The target is the bacteriophage Gp15 protein.

Target sequence: MSAWDLPVTVDVNGQPFVVRSDFRAVLDALAALSDQELTQAEQLSVCLQILFPDWEQLPDAQAAFTAAMVFVNCGEPLPEHQLPKPRLVDWEKDAGLIAPAIDKILGYSCRRCPYLHWWEFIGAFHGIGRGLFSEVVNIRAKRAKGKRLEKHEQEFARENEELIRLSSARSAEEQAEKDRLLAELDG

Starting minibinder: METKKEEIEAFIKRFKRAKELIKKARPDLYDKSFEEQVKEFLEYIKKNGLDKIDEEEFSKYFNL

Predicted complex (target, then binder):
């Protein structure tokens, strides 16, 4: 496969399976994986059903999930040992900030187009420049790390607290405890 | 001795939540009877060993 291609299939044990490559399908699958009301096994099952039209025919569901997550990671293998990262983006809550920024990069409405490949969407997302959304993420990142805000950041945060606040898929307490445990293992 | 009833009620709630997520993302999927869908959902999980995946391996996907 060429580095310039946008894949629409993933290989599961050497056999290609169609993956729903539109960014909306990927976002729906990610929402399922983070849904606090589901067990891990239920999250995986829902994710596979969302991403694979032929989910019932998958010869190895666990291998399919791994291949799908490599696809979601733009074809890059997931690290073997990964420290948990704080959640800085809420795709549902932030959609009103993200979509206009994406549209500016793309030159058309991502929400109106009938198809936008996940790699195109996430590439544009990572290319979002300075603006309202990037400042919101910056403040969230500093708060998650316990860093102090600069004066202009404090003023922004005071005026925009509702935009910055995350409705947690994981409580701040749970994330802090996980971070402490992983820091001890690294130390 | 309400543990079994509570587990069934909790599962039904989770199954309905899962169905809502699938329906949103895959409105094209054919819905069978509620009982058939529950059986298929549970069988798929067990058949494919999704309940045996290591939690540490799974957790690395939380921040994608």
């Amino acid at each position: 496969m060429s580095a310039w291609d946008l894949p629409v299939t993933v290989d599961v044990n050497g056999q290609p399976f169609v993956v729903r490559s539109d960014f909306r399908a990927v976002l729906d699958a990610l929402a399922a994986l983070s849904d606090q009301e589901l067990t891990q096994a239920e999250q995986l099952s829902v994710c596979l059903q969302i991403l694979f039209p032929d989910w019932e025919q998958l010869p190895d569901a666990q291998a399919a999930f791994t291949a799908a997550m490599v696809f979601v990671n733009c074809g890059e293998p997931l690290p073997e040992h990964q420290l948990p990262k704080p959640r800085l983006v809420d795709w549902e809550k932030d959609a009103g900030l993200i979509a206009p920024a994406i549209d500016k990069i793309l030159g058309y409405s991502c929400r109106r187009c009938p198809y936008l490949h996940w790699w195109e969407f996430i590439g544009a997302f990572h290319g979002i420049g300075r603006g309202l959304f990037s400042e919101v993420v910056n403040i969230r990142a500093k708060r998650a790390k316990g860093k102090r805000l600069e004066k202009h950041e404090q003023e922004f945060a005071r005026e925009n607290e509702e935009l910055i606040r995350l409705s947690s898929a994981r409580s701040a307490e749970e994330q802090a405890e996980k971070d402490r445990l992983l820091a001890e293992l690294d130390g | 001795m309400e543990t079994k009833k509570e587990e069934i009620e909790a599962f039904i709630k989770r199954f309905k939540r899962a169905k809502e997520l699938i329906k949103k993302a895959r409105p094209d999927l054919y819905d069978k009877s509620f009982e058939e869908q529950v059986k298929e959902f549970l069988e798929y999980i067990k058949k494919n060993g999704l309940d045996k995946i290591d939690e540490e391996e799974f957790s690395k996907y939380f921040n994608l």

All the structures and outcomes here are computed predictions, and none comes from a laboratory measurement.

The starting design, our first parent, has no reliable pose on the target, so its residues have no known partners. Were it to carry Ile45→Leu in helix 2, Gly49→Ile in the following loop and Phe62→Ile in helix 3, how would it fare? Likely on par with the parent. The mutant also lacks a dependable pose, and the swaps are dropped.

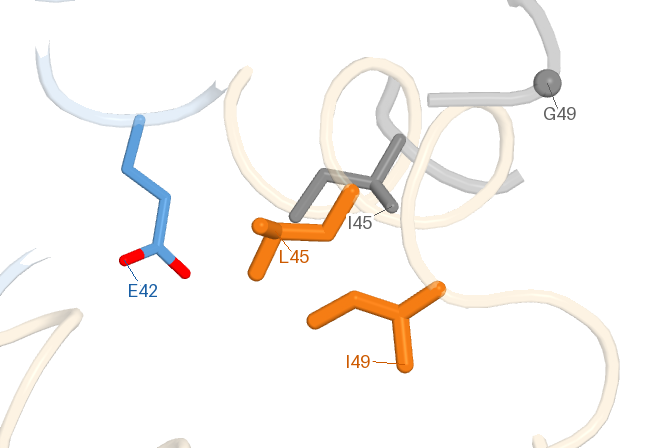
Ile45→Leu and Gly49→Ile near the target's Glu42, with the old binder overlaid on the new pose, old side chains in gray, new ones in orange and target residues in blue. Each close-up shows one of several predicted models, with close polar atoms joined by dashes; only those that persist from model to model count as bonds in the text.

The binder's Phe58, in helix 3, likewise has no established contacts. Is binding lost with Phe58→Val? No, it is predicted to be preserved. The placement stays uncertain, so the tie says little about the value of the ring, and the parent stands.

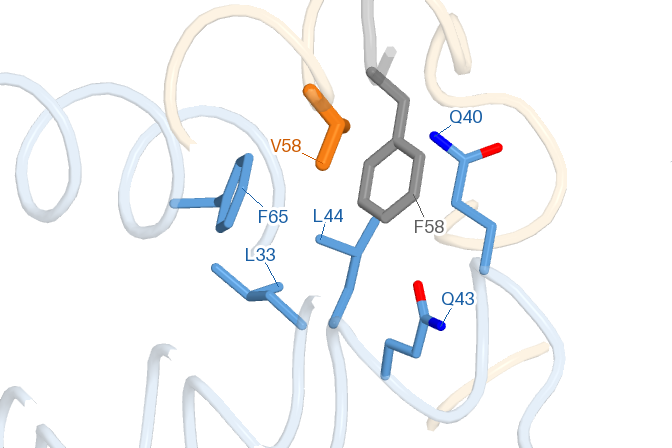
Phe58→Val with the target's Leu33, Gln40, Gln43, Leu44 and Phe65.

With Phe58→Tyr, Phe62→Leu and, at the binder's tip, Leu64→Asp, all at positions without known partners, does the binder become less sticky? No, it is expected to be about equally sticky. Tyr58 lies against the target's Leu33, Gln40, Leu44 and Phe65 and hydrogen-bonds to its Gln43. Leu62 meets the target's Leu33, while Asp64 finds no lasting partner. These contacts bring no predicted gain, and the swaps are not kept.

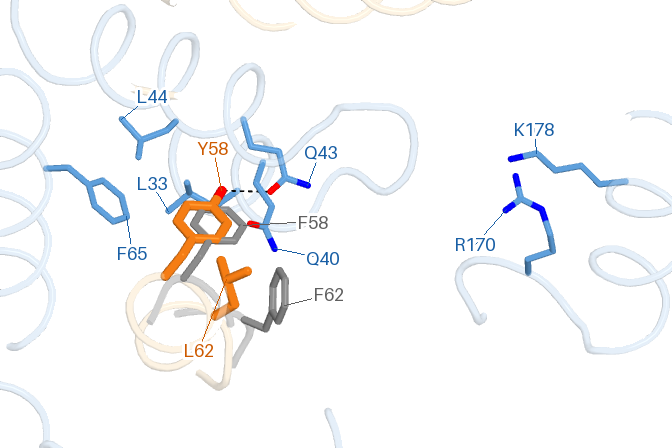
Phe58→Tyr and Phe62→Leu with target residues including Leu33, Gln40, Gln43, Leu44 and Phe65.

The binder's Asp51 sits in the loop between helices 2 and 3, with no defined contacts. Does Asp51→Asn confer improved recognition of the target? No, predicted recognition is essentially unaffected. Removing the charge leaves the pose unresolved, and the parent is retained.

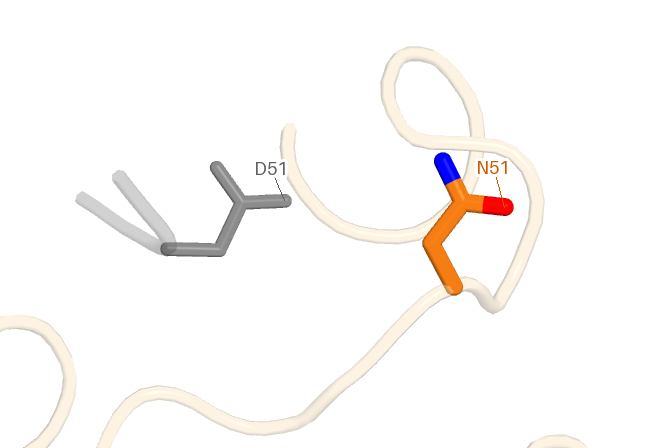
Asp51→Asn, with the old binder overlaid on the new pose.

Were the binder to carry Arg17→Pro in helix 1 and the loop swaps Arg26→Leu and Leu50→Tyr, again where partners are unknown, how would it fare? Likely worse than the parent. There is still no trustworthy pose. Proline lacks the backbone hydrogen that a helix needs and may disrupt helix 1, but its effect cannot be separated from the other two. All are discarded.

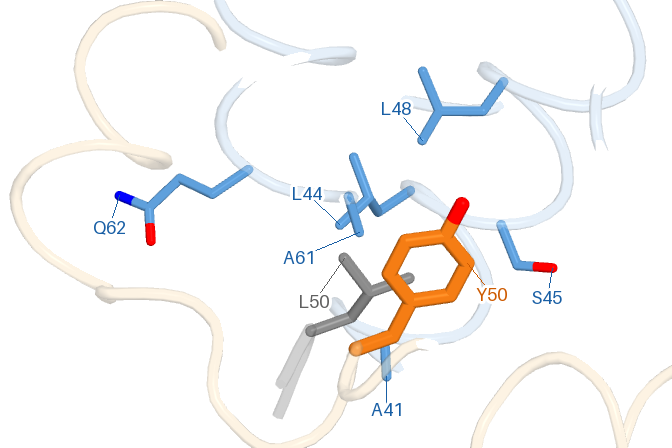
Leu50→Tyr with the target's Ala41, Leu44, Ser45, Leu48, Ala61 and Gln62.

The binder's Val38, in helix 2, has no assigned partner either. Is binding lost with Val38→Met? No, a large gain is predicted, and this mutant becomes the parent. The binder now takes a defined pose, yet Met38 makes no stable contact with the target. The benefit may be indirect: methionine suits a helix better than branched valine, and its longer chain could improve the binder's own packing.

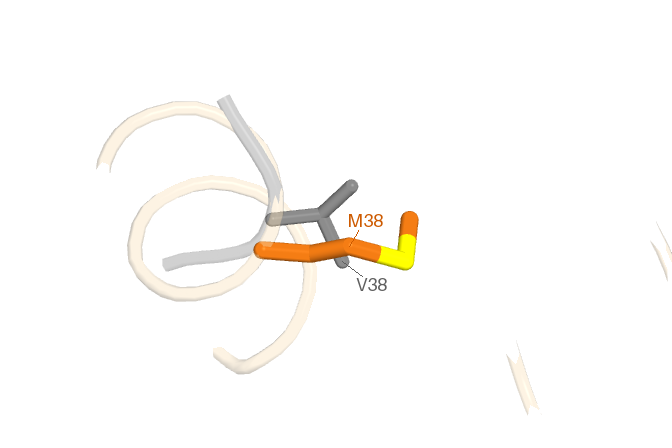
Val38→Met in the binder.

The parent's loop residue Ile53 rests on the target's Leu44 and Gln62. With Ile53→Phe, does the binder become less sticky? Yes, it is predicted to be less sticky, so isoleucine stays. Phe53 keeps both partners, reaches the target's Phe65 and makes a backbone hydrogen bond to its Gln40. Elsewhere the binder gains contacts with the target's Gln43 and Val72, but its Phe62 leaves the target's Leu33. The bulky ring may nudge helix 3 out of position.

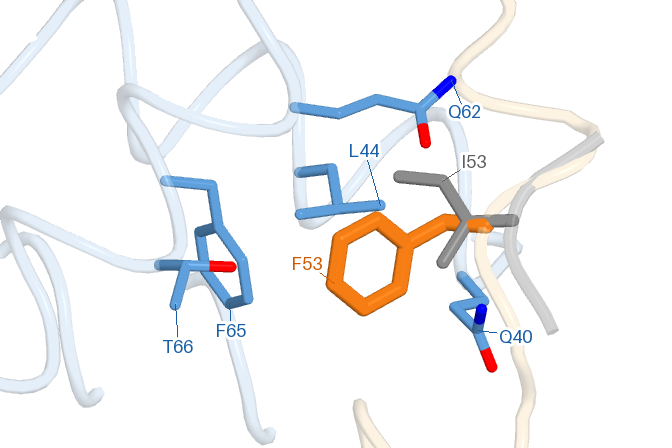
Ile53→Phe with the target's Gln40, Leu44, Gln62, Phe65 and Thr66.

The binder's Ala25, in helix 1, touches the target's Asp28 and Ile50 and makes a backbone hydrogen bond to its Arg20. The binder's Tyr44, in helix 2, lies on the target's Trp55 and bonds to its backbone, while the binder's Leu64 grazes the target's Leu30. Do Ala25→Ile, Tyr44→Asn and Leu64→Lys confer improved recognition? No, predicted recognition worsens greatly, and the parent stays.

Ile25 loses the hydrogen bond and the Asp28 contact, and the binder's neighboring Arg26 rearranges. Asn44 still touches Trp55 but now bonds to the target's Ser45, and Lys64 holds nothing. Crowding at position 25 and the missing ring at 44 are both plausible causes.

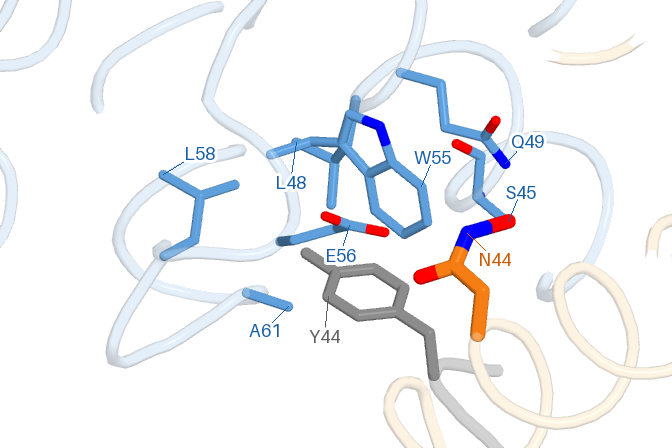
Tyr44→Asn with target residues including Ser45, Leu48, Gln49 and Trp55.

The binder's Phe62 sits against the target's Leu33 and Gln43. Were the binder to carry Phe62→Ser, how would it fare? Likely far worse than the parent, which is kept. Ser62 has no persistent target contact, and a new backbone hydrogen bond from the binder's Ile53 to the target's Gln40 does not compensate. Serine is probably too small and polar to cover this surface. The earlier ties with isoleucine and leucine here came against a parent with no settled pose to lose.

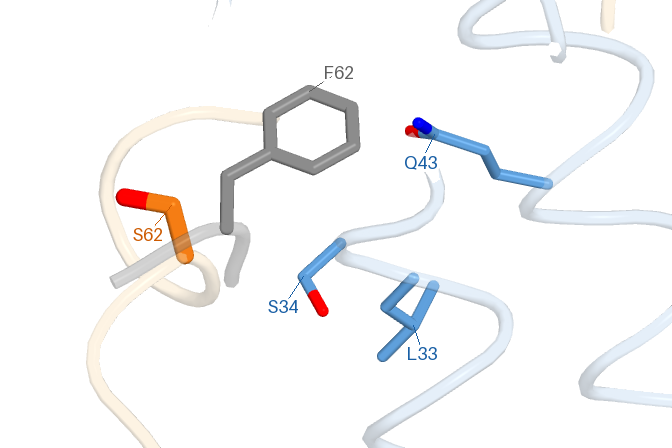
Phe62→Ser with the target's Leu33, Ser34 and Gln43.

Back at the binder's Ile53, which touches the target's Leu44 and Gln62, is binding lost with Ile53→Val? Yes, predicted binding declines steeply, and the swap is rejected. Val53 keeps both partners and adds a backbone hydrogen bond to the target's Gln40, while the binder's Leu64 reaches the target's Val72. The contacts do not explain the loss. Since larger and smaller side chains both do worse, isoleucine may fit this loop unusually closely.

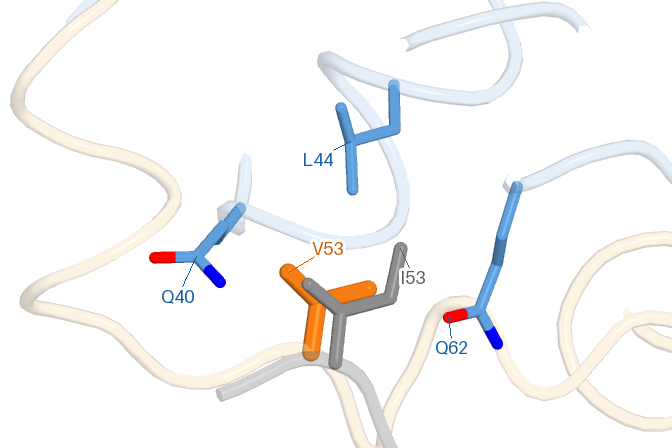
Ile53→Val with the target's Gln40, Leu44 and Gln62.

The binder's Ile45 nestles against the target's Ala41, Glu42 and Ser45. In helix 3, its Lys60 touches the target's Leu78, and its Phe62 the target's Leu33 and Gln43. With Ile45→Thr, Lys60→Met and Phe62→Leu, does the binder become less sticky? Yes, far less sticky in the prediction, so none is adopted. Thr45 only brushes Ala41 and Ser45, Met60 and Leu62 lose steady contact, and the binder's Phe58 parts from the target's Phe65. Packing seems to loosen along two helices, though no single swap can be blamed.

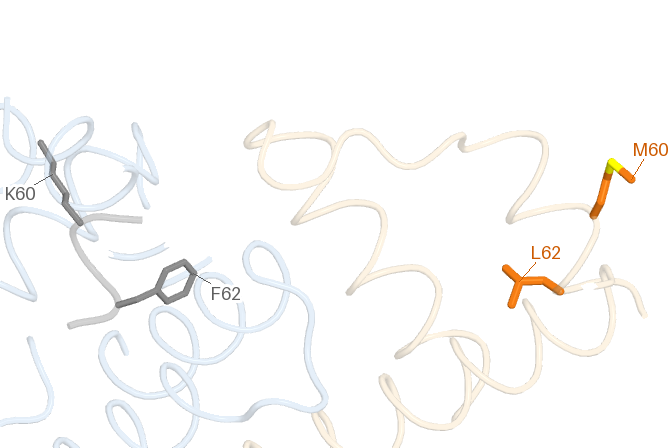
Phe62→Leu and Lys60→Met, with the old binder overlaid on the new pose.

The binder's Arg17 touches the target's Asp35, Glu37 and Leu38, forming a salt bridge with Asp35. Its Tyr44 lies on and hydrogen-bonds to the target's Trp55, and its Tyr61, in helix 3, covers the target's Phe65, Met69 and Leu78. Do Arg17→Lys, Tyr44→His and Tyr61→Arg confer improved recognition? Yes, predicted recognition improves, and this mutant becomes the parent.

Lys17 bridges to both Asp35 and Glu37. His44 keeps a ring on Trp55, adds the target's Leu48 and hydrogen-bonds to its Ser45. Arg61 gives up the hydrophobic patch, but it and the binder's Lys60 make backbone hydrogen bonds with the target's Gln82. Meanwhile the binder's Phe62 moves from the target's Leu33 onto its Phe65 and Thr66, apparently filling in for the tyrosine. Any of these changes could contribute to the gain.

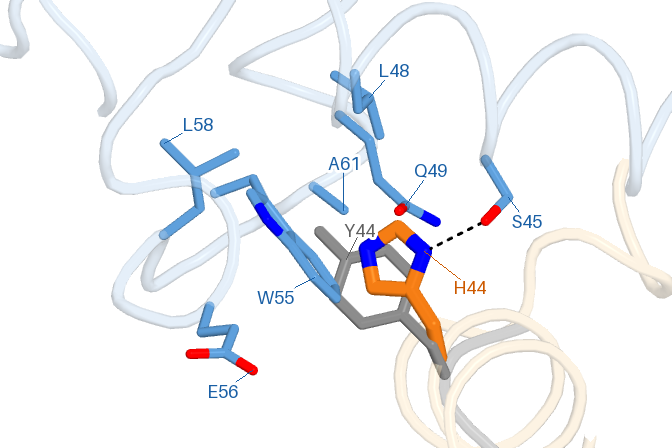
Tyr44→His with target residues including Ser45, Leu48, Gln49 and Trp55.

The binder's Arg14, in helix 1, runs along the target's Glu37, Leu38 and Thr39 and forms a salt bridge with its Glu42. Were the binder to carry Arg14→Leu, how would it fare? Likely far worse than the parent, so arginine remains. The mutant no longer has a reliable pose. Leucine cannot pair with an acidic side chain, which suggests that the long, positive arginine helps anchor the whole binder.

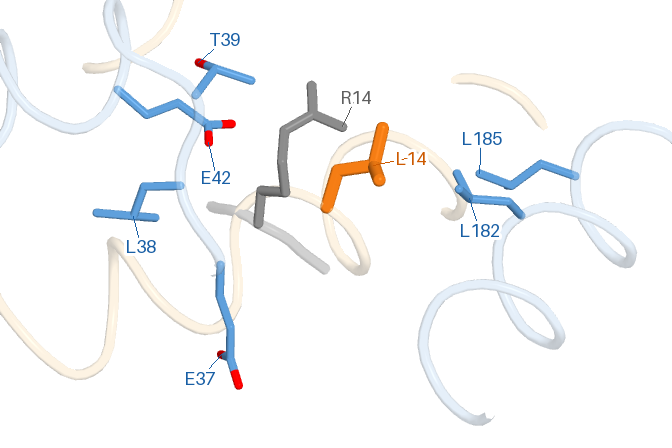
Arg14→Leu with target residues including Glu37, Leu38, Thr39 and Glu42.

The binder's Ala10, in helix 1, and its loop residues Ser33 and Lys52 make no regular contact with the target. Is binding lost with Ala10→Ser, Ser33→Tyr and Lys52→Pro? Yes, a large decline is predicted, and the parent stands. The new residues also stay clear of the target, but the pose shifts: the binder's Leu21 leaves the target's Asp35, and its Phe41 leaves the target's Glu42. The swaps may act through the binder's shape.

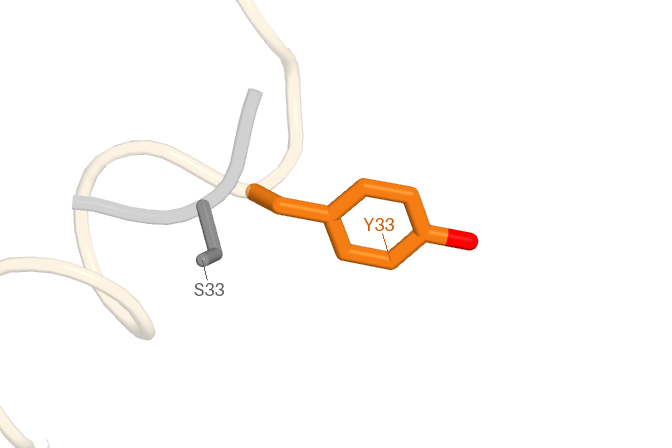
Ser33→Tyr in the binder.

In helix 1, the binder's Leu21 contacts the target's Ala32, Asp35 and Val46, whereas its Phe15 and Glu20 have no steady partners. With Phe15→Met, Glu20→Lys and Leu21→His, does the binder become less sticky? Yes, it is expected to be less sticky, and the swaps are set aside. Met15 and Lys20 remain unengaged. His21 keeps leucine's partners, adds the target's Ala31 and hydrogen-bonds to Asp35, and the binder's Lys24 gains a salt bridge with the target's Glu92. However, the binder's Asn48 and Gly49 lose their backbone hydrogen bonds to the target's Gln62, which may outweigh those additions.

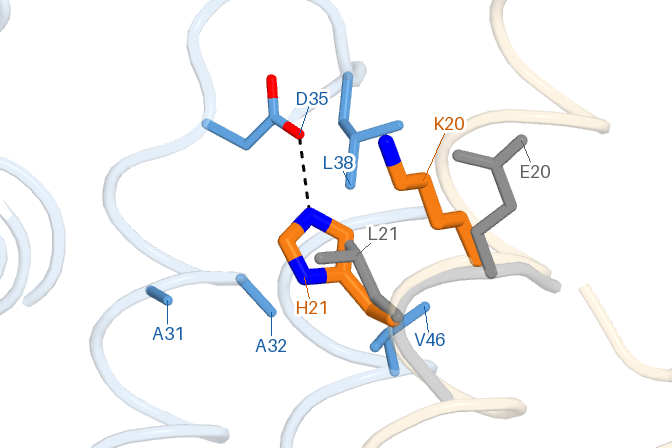
Leu21→His and Glu20→Lys with the target's Ala31, Ala32, Asp35, Leu38 and Val46.

The binder's His44 fits against the target's Ser45, Leu48 and Trp55, with a hydrogen bond to Ser45. Does His44→Ser confer improved recognition? No, predicted recognition is much worse, so histidine stays. Ser44 keeps only the Trp55 contact, and the binder's two backbone bonds to the target's Gln62 disappear. A ring probably matters here: tyrosine and histidine both serve in parents, while asparagine bonded to Ser45 yet belonged to a much poorer mutant.

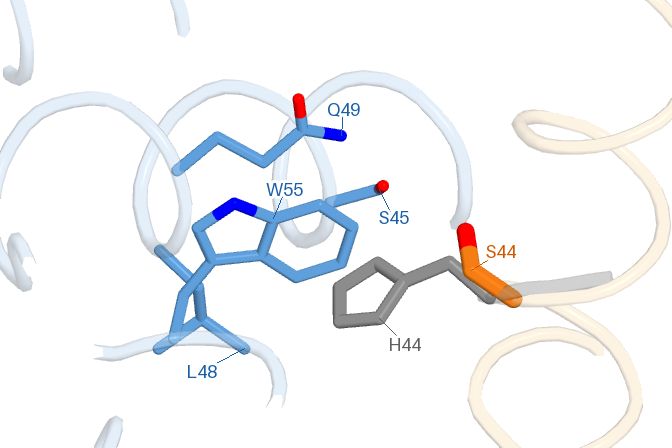
His44→Ser with the target's Ser45, Leu48, Gln49 and Trp55.

The binder's Ser33, just before helix 2, has no lasting target contact. Were the binder to carry Ser33→Tyr alone, how would it fare? Likely far worse than the parent, which is retained. Tyr33 stays off the target, but the pose moves. The binder's Phe41 loses the target's Glu42 and Ser45, while its Asn63 gains a backbone hydrogen bond to the target's Gln49. This swap is thus enough to cause a drop like that of the earlier triple mutant containing it. Serine often caps the start of a helix, and losing such a cap could unsettle helix 2.

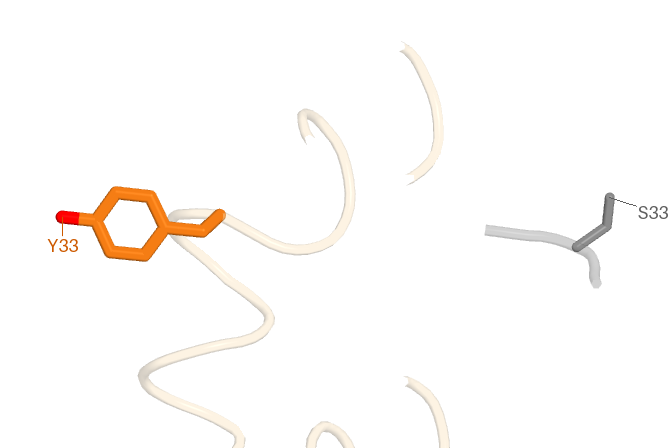
Ser33→Tyr, with the old binder overlaid on the new pose.

The best design overall carries Val38→Met, Arg17→Lys, Tyr44→His and Tyr61→Arg. It has a well-defined modelled interface and is predicted to bind far better than the start.

Final sequence: METKKEEIEAFIKRFKKAKELIKKARPDLYDKSFEEQMKEFLEHIKKNGLDKIDEEEFSKRFNL

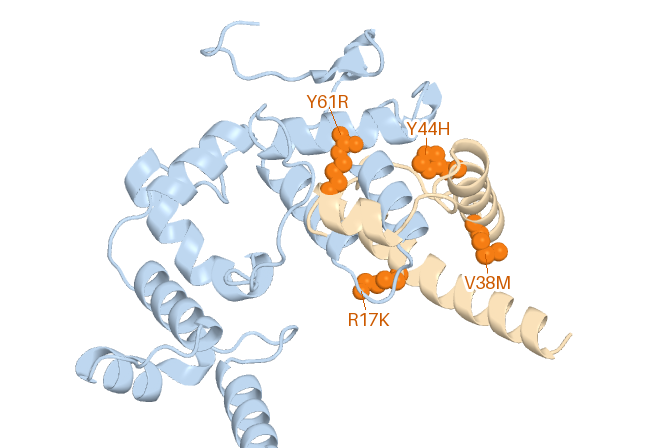
The whole final complex, with the target in pale blue, the binder in pale orange and the side chains that differ from the start as orange spheres.

For this target, the predictions favor positive side chains on helix 1 facing acidic target residues: Arg14 toward Glu42, Lys17 toward Asp35 and Glu37, and Lys24 toward Asp28. Only Arg14 is tested alone. On helix 2, they favor a hydrogen-bonding ring at position 44, beside the target's Ser45, Leu48 and Trp55. On helix 3, they favor a large hydrophobic residue at 62, where phenylalanine ends up covering the target's Phe65, Thr66, Met69 and Leu78. The binder's Leu21, Phe41, Ile45 and Phe58 supply further nonpolar packing, and its backbone bonds to the target's Gln62 and Gln82 appear worth preserving.

The predictions also favor keeping the binder's Ile53, along with Met38 and Ser33, which seem to support the interface without touching the target. They argue against leucine at 14, serine at 44 or 62, a larger or smaller side chain at 53 and tyrosine at 33, and against assuming that extra contacts alone make a better design.